Let's begin with the starting design, an antibody Fv modeled against a bacterial YdeI/OmpD-associated family protein.

Target: MTDLGDNLAVWHGASESVEGVPAIRAEHVQAWRDWLSANSYTVPEIWLIIHDRGAGTPSVGFHDAIEHALCFGWVDSRAVRRDHDSVYVAFAPRHPSTVWGPASRRRAERMIEAGLMRPPGQHLIDQARAAGTWEAPKDARARS

Starting design: VH: QVQLKESGPGLVAPSQSLSITCTVSGFSLTNYIVNWVRQPPGKGLEWLGMIFPNGSTYYNSALKSRLSISKDNSKSQVFLKMNSLHTDDTARYYCAREQDLIFKYWGQGTTLTVSS VL: DIQMTQSPASLSASVGETVTITCRASGNVFFLFAWYQQKQGKSPQLLVYYTKKLADGVPSRFSGSGSGTQYSLKINSLQPEDFGSYYCQHTLRLPLTFGGGTKLEIK

This is the structural model for those sequences.
Amino acid sequence: MTDLGDNLAVWHGASESVEGVPAIRAEHVQAWRDWLSANSYTVPEIWLIIHDRGAGTPSVGFHDAIEHALCFGWVDSRAVRRDHDSVYVAFAPRHPSTVWGPASRRRAERMIEAGLMRPPGQHLIDQARAAGTWEAPKDARARS
Amino acid sequence: QVQLKESGPGLVAPSQSLSITCTVSGFSLTNYIVNWVRQPPGKGLEWLGMIFPNGSTYYNSALKSRLSISKDNSKSQVFLKMNSLHTDDTARYYCAREQDLIFKYWGQGTTLTVSS
Amino acid sequence: DIQMTQSPASLSASVGETVTITCRASGNVFFLFAWYQQKQGKSPQLLVYYTKKLADGVPSRFSGSGSGTQYSLKINSLQPEDFGSYYCQHTLRLPLTFGGGTKLEIK
Repeated sequence: MTDLGDNLAVWHGASESVEGVPAIRAEHVQAWRDWLSANSYTVPEIWLIIHDRGAGTPSVGFHDAIEHALCFGWVDSRAVRRDHDSVYVAFAPRHPSTVWGPASRRRAERMIEAGLMRPPGQHLIDQARAAGTWEAPKDARARS
Repeated sequence: QVQLKESGPGLVAPSQSLSITCTVSGFSLTNYIVNWVRQPPGKGLEWLGMIFPNGSTYYNSALKSRLSISKDNSKSQVFLKMNSLHTDDTARYYCAREQDLIFKYWGQGTTLTVSS
Repeated sequence: DIQMTQSPASLSASVGETVTITCRASGNVFFLFAWYQQKQGKSPQLLVYYTKKLADGVPSRFSGSGSGTQYSLKINSLQPEDFGSYYCQHTLRLPLTFGGGTKLEIK
């Protein structure tokens, strides 16, 4: 019996953990997308190590990490300081009931236009459109 | 109960040095970052620096040449030292515990007056 | 360094009114944004974190919002205990910076 069995998610690239959840590095956008493609539908949460620009350690940036996670139906949720020039950022599946704001909508539209959106991300967008929460009124709480 | 309490000299002359002690309880300094923040009378909050569980320290660049943060884990104490005091250093000094990049727990602060 | 421009610097309002305080960051701080309340003579207390999450024990009349560089704190139906000073903060990267503060006064 192995920890890599079919009944548990495989923690590819994990070298650290925060609160019992593995933390991974992604040196660039494609590494992050590869991890999401392989793991996003089975893994409940991951910490991504993000370094400041100019820190000397290659990593996907905060902006790119958020945009590409959205393509796989994932969202950032928490951050924990790792050291003076890096943080851990928690990513997990986006809750279907989460209200879409203008920034998230523009992000999704950019990813669709670029041909980078994936089925899990598109499905969440389609659900929001069908439920009337994609372009929800200013007070979305009153409708939900 | 997480608590932090600052203690310091109250009144210090210009050009002298400041030492303020933050005594903590309810948590271990080996597990949490502690930050120092000051507030001049009637003014806003200014971040001074931080100390990590492993003892690494980082400072506000404007004050870096005059600041030193250290700790004694066994005594549950964090120390802020500042040299070459100026009247503009008159302020209330706070220590705060960082968790999830936020300062949930603050001490009550201690006032430093720099005057002849 | 990311600078925080908080407005207004002071605000007078009556109990029962709704007020909004704003902060603009000089760069994108994503969700890493907090609000603190400070009553006269007391230490700051965490009010809102991660842009819109209420700290434990904070009444639901408080709400935070924003993204990118624009963030707001809204207080519905002001109560006597809400008067005091409010500070925004980003925690994206060092140095950590606070807004200049907003003093909320009765009337």

Every structure here was computed rather than measured, so take each effect on binding as a prediction. HC and LC mark the binder's heavy and light chains, each numbered sequentially.

The Fv sat across a target strand, centered on Arg81. HC Ile33, Met50, Phe52 and Leu101 surrounded that arginine, HC Glu98 formed a salt bridge with it, and the backbone of LC Thr91 hydrogen-bonded to it. Nearby, HC Asp100 paired with target Arg78. LC Phe30, Phe31, Leu32 and Leu92 gathered around Phe62 on a target helix, while HC Tyr58 and LC Leu94 met His84 in a target loop.

## Trial 1: HC 100, LC 31 and 93

The first edits were HC Asp100Trp, LC Phe31Ile and LC Arg93His. Honestly, this mutant looked like a large step backward in the prediction. HC Asp100 had paired with target Arg78, LC Phe31 had touched target Phe62, Asp76 and Arg78, and LC Arg93 had rested against target Asp52. The variant could not be placed reliably, so losing the salt bridge was only one possible cause. The starting design remained the running best.

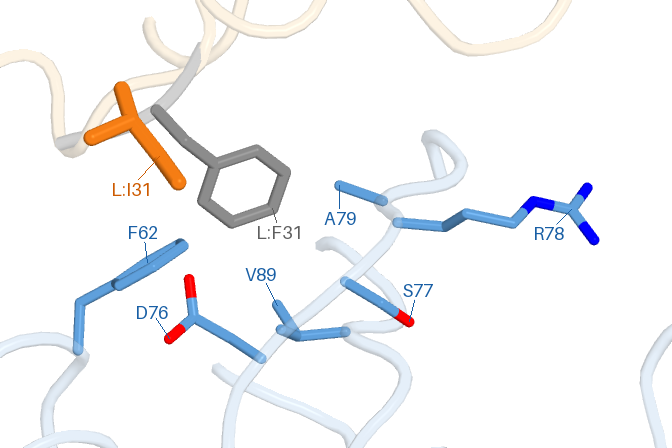
LC Phe31Ile overlaid on the earlier pose near target Phe62, Asp76 and Arg78, with the old side chain gray, the new one orange and target residues blue. Only one of the repeated predictions is pictured each time, with dashes for its possible hydrogen bonds; the discussion ignores those that don't recur across predictions.

## Trial 2: HC 100, LC 30 and 92

Next came HC Asp100Glu, LC Phe30Tyr and LC Leu92Trp. According to the structural model, they increased binding to the target.

The pose shifted. In CDR-L3, LC Leu92 had touched target Phe62; the tryptophan instead lay against target Ile50, His51, Asp52 and Val87, hydrogen-bonding to Asp52 and, through its backbone, to Arg81. HC Glu100 kept the bridge to target Arg78 and added packing, without the aspartate's close approach to the like-charged target Glu19. LC Tyr30 retained target Phe62 and His63. The broad indole and reduced repulsion plausibly helped, though neither was isolated. All three edits were carried forward.

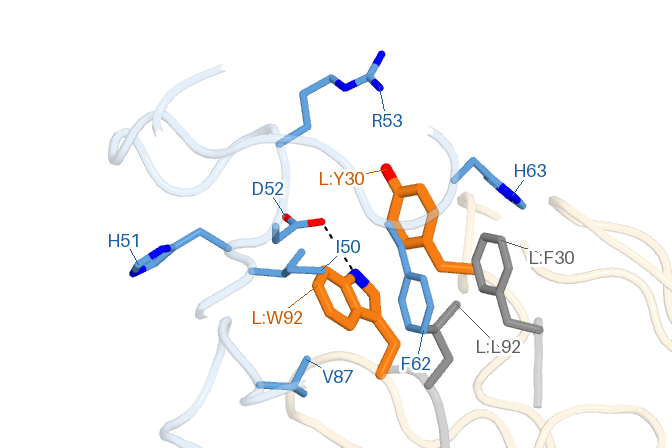
LC Leu92Trp and Phe30Tyr with target Ile50, His51, Asp52, Phe62, His63 and Val87.

## Trial 3: LC 30, 50 and 96

LC Tyr30Lys, Tyr50Leu and Leu96Gly were expected to lower affinity sharply. LC Tyr30 had leaned on the target helix, LC Tyr50 had touched target Arg78 and hydrogen-bonded to the Ala79 backbone, and LC Leu96 had only grazed target Arg81. No dependable pose emerged, but removing both aromatic rings may have cost too much packing.

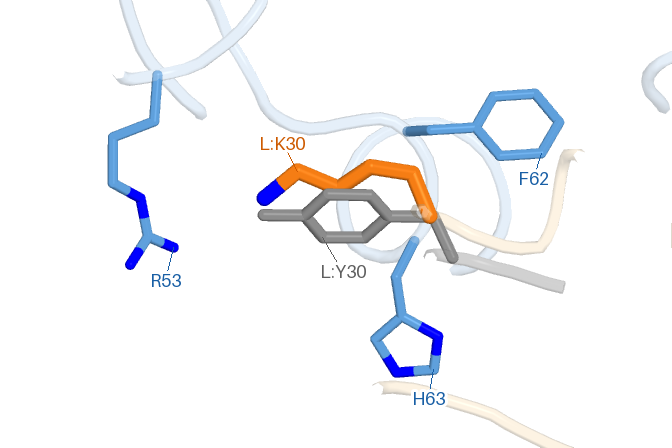
LC Tyr30Lys beside target Arg53, Phe62 and His63.

## Trial 4: HC 101, LC 50 and 96

HC Leu101Ile, LC Tyr50Phe and LC Leu96Pro, compared with the running best, produced much looser predicted binding. HC Leu101 had fitted against target Ala79, Val80, Arg81 and Val87. The new contacts were uncertain, but consider the chemistry: isoleucine branches closer to the backbone, phenylalanine lacks tyrosine's hydrogen-bonding hydroxyl, and proline constrains a loop. Any of these could have mattered.

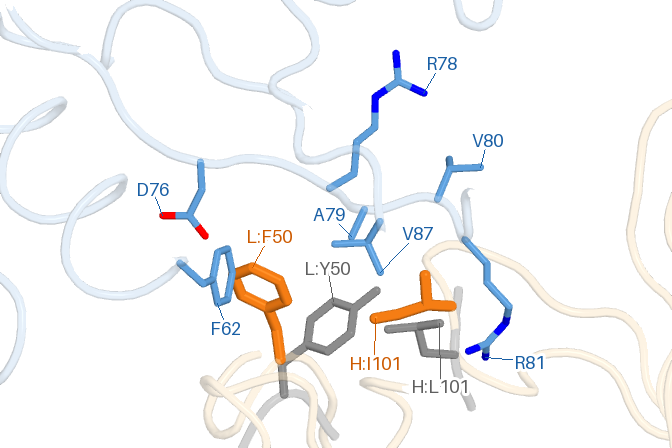
HC Leu101Ile and LC Tyr50Phe along target Arg78, Ala79, Val80 and Arg81.

## Trial 5: HC 98 and LC 92

Now take HC Glu98Gln with LC Trp92Arg. Frankly, the modeled mutant looked like a major setback. Glutamine removed the charge that had paired with target Arg81, while arginine replaced the indole lying against target Ile50 through Asp52. Both changes made the binder more positive near a target arginine, a plausible penalty, although there was no trustworthy pose to check.

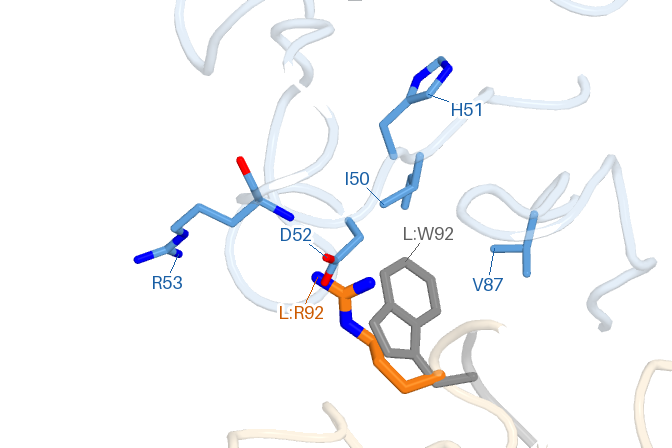
LC Trp92Arg superimposed on the earlier pose, with target Ile50, His51, Asp52 and Val87.

## Trial 6: HC 52, LC 50 and 96

According to the model, HC Phe52Pro, LC Tyr50Pro and LC Leu96Val greatly decreased binding. HC Phe52 had covered target Arg81 and Arg82, and LC Tyr50 had engaged target Arg78 and Ala79. Neither proline held a lasting contact, while LC Val96 still just brushed target Arg81. The pose shifted, and that arginine also lost HC Met50 and its hydrogen bond with LC Trp92. Replacing aromatics with prolines probably undermined the grip along the strand.

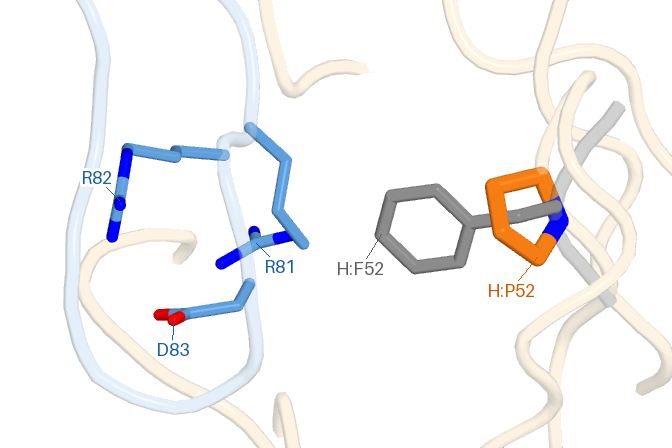
HC Phe52Pro beside target Arg81, Arg82 and Asp83.

## Trial 7: LC 30, 32 and 96

LC Tyr30Ser, Leu32Asn and Leu96Ile were expected to reduce affinity substantially. LC Tyr30 and Leu32 had both pressed against target Phe62, whereas LC Leu96 had scarcely reached the target. Small polar side chains would offer that phenyl ring little cover, though this remained an inference because the variant's placement was unresolved.

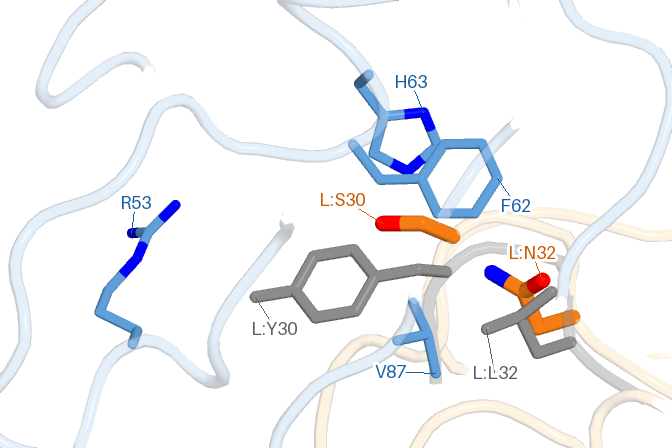
LC Tyr30Ser and Leu32Asn overlaid on the earlier pose near target Phe62, His63 and Val87.

## Trial 8: HC 101, LC 30 and 54

HC Leu101Val, LC Tyr30Lys and LC Leu54Gln, set against the running best, gave looser predicted binding. The shorter HC Val101 kept target Ala79 through Arg81 but no longer reached Val87. LC Lys30 only skimmed target Phe62, and LC Gln54 gave up the leucine's contact with target Arg141. Some contacts appeared elsewhere, but LC Trp92 lost target Ile50 and its hydrogen bond to Asp52. Poorer nonpolar packing seemed the common thread.

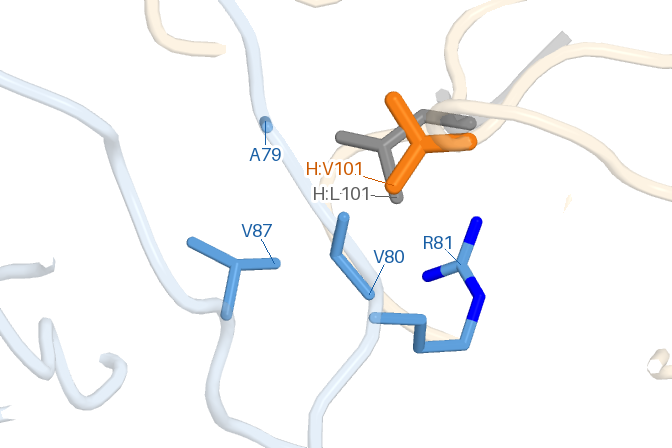
HC Leu101Val with target Ala79, Val80, Arg81 and Val87.

## Trial 9: LC 53, 56 and 92

Then came LC Lys53Thr, Asp56Asn and Trp92Tyr. Honestly, the prediction looked like a long step backward. LC Lys53 and Asp56 had made no consistent target contact, whereas LC Trp92 had spanned target Ile50, His51, Asp52 and Val87. That made the smaller ring the natural suspect, but without a reliable pose, indirect effects of the other edits stayed possible.

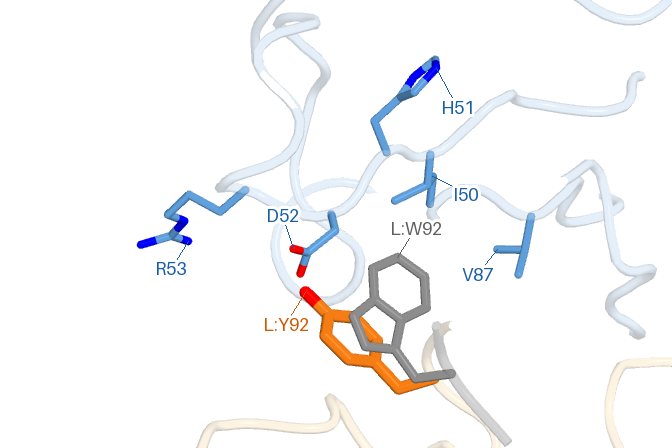
LC Trp92Tyr placed on the earlier pose beside target Ile50, His51, Asp52 and Val87.

## Trial 10: LC 50, 56 and 96

In the structural model, LC Tyr50His, Asp56Asn and Leu96Phe decreased binding markedly. Of the original residues, only LC Tyr50 had firmly engaged the target, at Arg78 and Ala79. The shorter histidine might have missed that hydrogen bond, or phenylalanine might have crowded CDR-L3. The placement was too uncertain to tell.

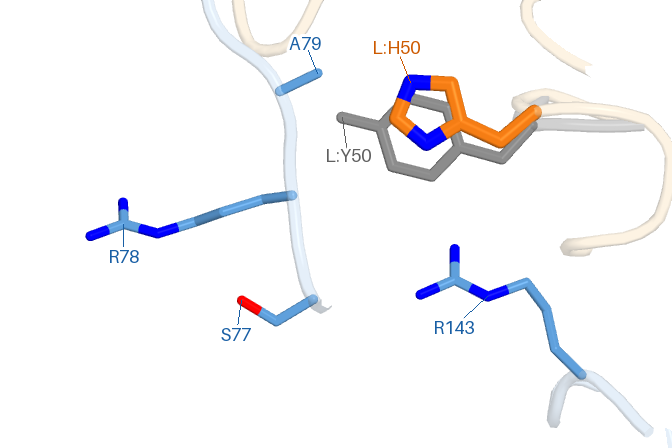
LC Tyr50His superimposed on the earlier pose near target Ser77, Arg78 and Ala79.

## Trial 11: LC 31 and 32

LC Phe31Leu and Leu32Phe, a swap of neighbors in CDR-L1, were expected to raise affinity. In the running best, LC Leu32 had touched only target Phe62; phenylalanine reached Ala79, Val87 and Val89 too. LC Leu31 met target Phe62, where its predecessor had met His63. Meanwhile, LC Tyr50 traded target Arg78 and Ala79 for packing and a hydrogen bond with Asp76.

Notice that the composition was unchanged. Moving the ring one position apparently filled a hydrophobic patch between the target's helix and strands. Both edits joined the running best.

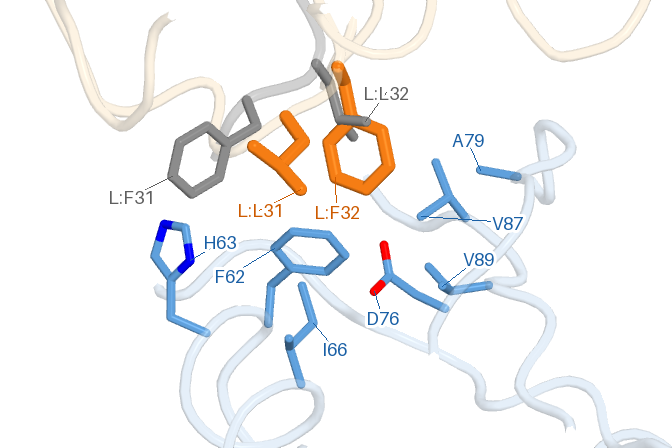
LC Leu32Phe and Phe31Leu with target Phe62, His63, Ala79, Val87 and Val89.

## Trial 12: HC 102, LC 31 and 93

HC Ile102Asn, LC Leu31Tyr and LC Arg93Lys, compared with the running best, produced tighter predicted binding. Where LC Leu31 had touched target Phe62 alone, tyrosine added His63, Ile66 and a hydrogen bond to Arg107. LC Lys93 preserved the arginine's contacts with target Asp52 and Asp85, including the Asp52 salt bridge. HC position 102 had no stable target contact before or after.

The tyrosine, a ring with a polar tip, offered the most visible explanation, though it was not tested alone. The gain came even as LC Trp92 lost its hydrogen bond to target Asp52. All three edits were kept.

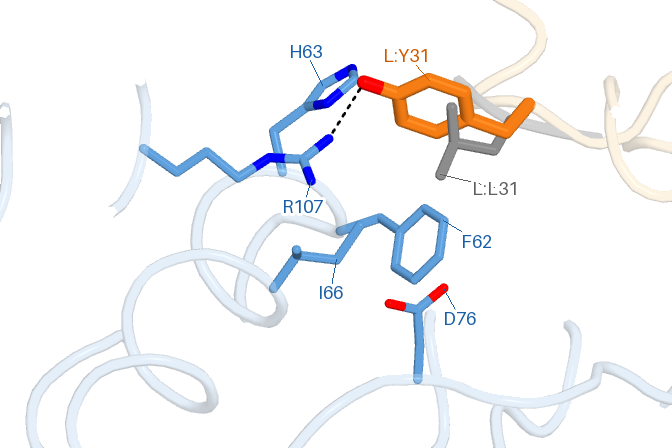
LC Leu31Tyr with target Phe62, His63, Ile66 and Arg107.

## Trial 13: HC 58 and 98, LC 94

Consider HC Tyr58His, HC Glu98Pro and LC Leu94Val. Candidly, this mutant looked far worse in the model. HC Tyr58 and LC Leu94 had both touched target His84, the latter also through a hydrogen bond between backbones. No clear pose emerged, but proline could not have supplied HC Glu98's salt bridge to target Arg81, and it may also have distorted CDR-H3.

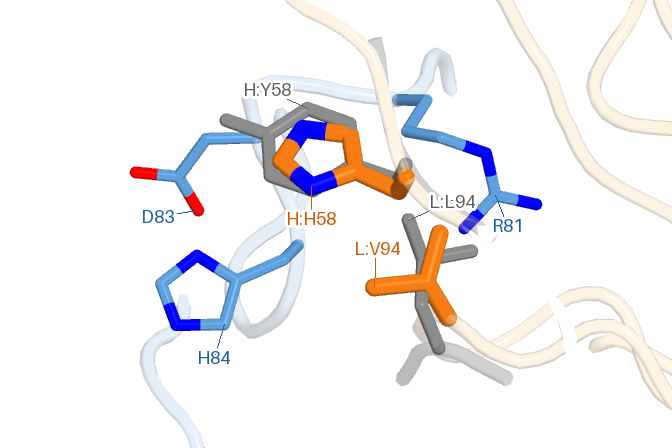
LC Leu94Val and HC Tyr58His overlaid on the earlier pose near target Arg81, Asp83 and His84.

## Trial 14: LC 91 and 92

According to the structural model, LC Thr91Asp with Trp92Tyr strongly decreased binding. LC Asp91 kept the backbone hydrogen bond to target Arg81 and even added a salt bridge. But LC Tyr92 lost the tryptophan's packing against target His51, Asp52 and Val87, and HC Met50 came away from target Arg81. The extra charge pair apparently could not compensate, and burying an aspartate may have carried its own cost.

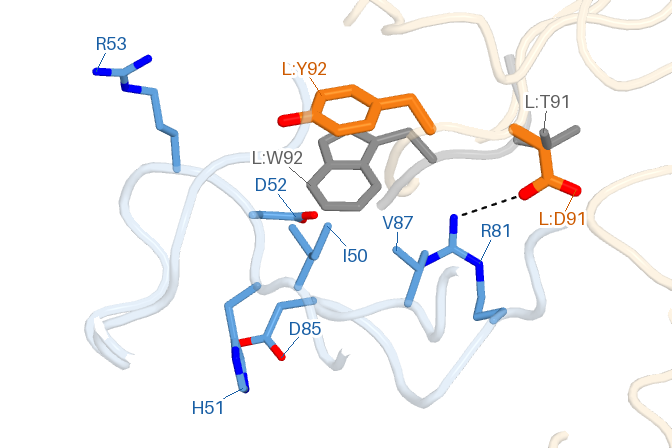
LC Trp92Tyr and Thr91Asp with target His51, Asp52, Arg81 and Val87.

## Trial 15: HC 52, LC 53 and 92

HC Phe52His, LC Lys53Asn and LC Trp92Tyr were expected to lower affinity greatly. HC His52 exchanged packing along target Arg81 through Asp83 for a hydrogen bond to the Arg82 backbone. LC Asn53 lost the bond that lysine had by then formed with the backbone of target Ser77. LC Tyr92 touched and hydrogen-bonded to target Asp52 but missed His51 and Val87. Again, new polar contacts seemed a poor trade for broad packing.

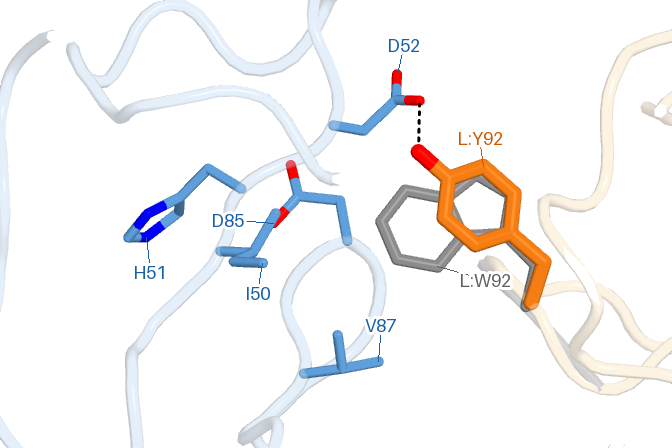
LC Trp92Tyr beside target His51, Asp52, Asp85 and Val87.

## Trial 16: HC 56, LC 91 and 92

HC Ser56Lys, LC Thr91Ser and LC Trp92Tyr, relative to the running best, produced looser computed binding. HC position 56 still made no persistent target contact, and LC Ser91 kept the backbone bond to target Arg81. LC Tyr92 held only target Asp52, losing His51, Val87 and its own bond to Arg81. Every variant carrying this tyrosine had fared worse, which suggested that the indole mattered, although other edits always came along.

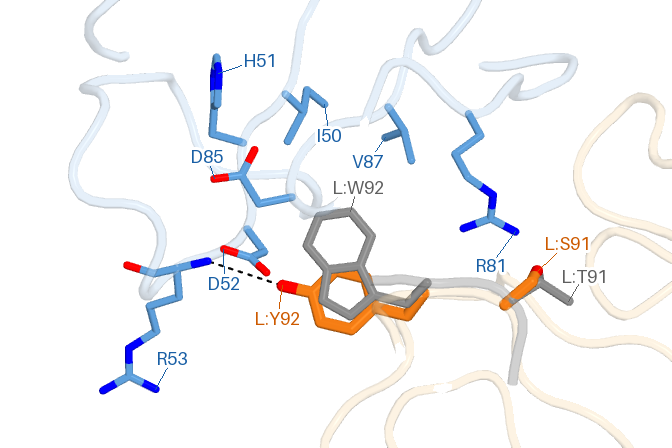
LC Trp92Tyr and Thr91Ser with target His51, Asp52, Arg81 and Val87.

The overall best was the design from trial 12, predicted to bind far better than the start. It carried HC Asp100Glu and Ile102Asn, with LC Phe30Tyr, Phe31Tyr, Leu32Phe, Leu92Trp and Arg93Lys.

Final design: VH: QVQLKESGPGLVAPSQSLSITCTVSGFSLTNYIVNWVRQPPGKGLEWLGMIFPNGSTYYNSALKSRLSISKDNSKSQVFLKMNSLHTDDTARYYCAREQELNFKYWGQGTTLTVSS VL: DIQMTQSPASLSASVGETVTITCRASGNVYYFFAWYQQKQGKSPQLLVYYTKKLADGVPSRFSGSGSGTQYSLKINSLQPEDFGSYYCQHTWKLPLTFGGGTKLEIK

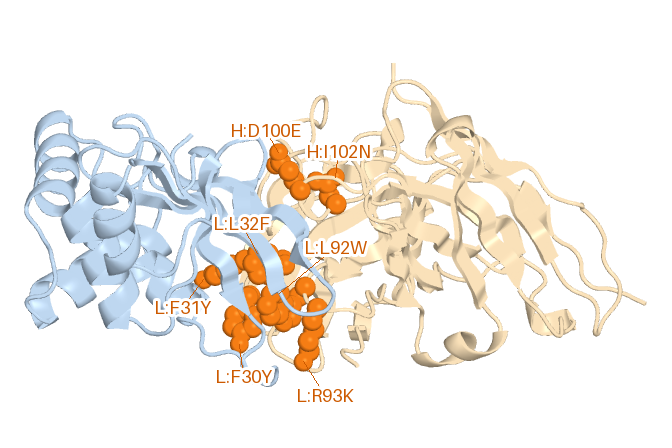
The whole final complex, with the target pale blue, the binder pale orange and side chains that differ from the start as orange spheres.

So what did this target want? Along its strand, the predictions favored acids at HC 98 and 100 facing target Arg81 and Arg78, with HC Phe52 and Leu101 packed around Arg81. Around target Phe62, they favored aromatics: tyrosines at LC 30 and 31, and phenylalanine at LC 32 reaching target Val87 and Val89. At the target's loops, they favored tryptophan at LC 92, a positive side chain at LC 93 beside target Asp52, and keeping HC Tyr58 and LC Leu94 against target His84.

The predictions disfavored combinations that shrank LC Trp92, removed those acids, stripped the ring from LC 30 or introduced prolines into the binding loops. They also favored leaving LC Tyr50 and Leu96 alone, though those two only ever changed together. Above all, they favored broad, well-fitted packing, whose loss an added hydrogen bond or salt bridge did not repay.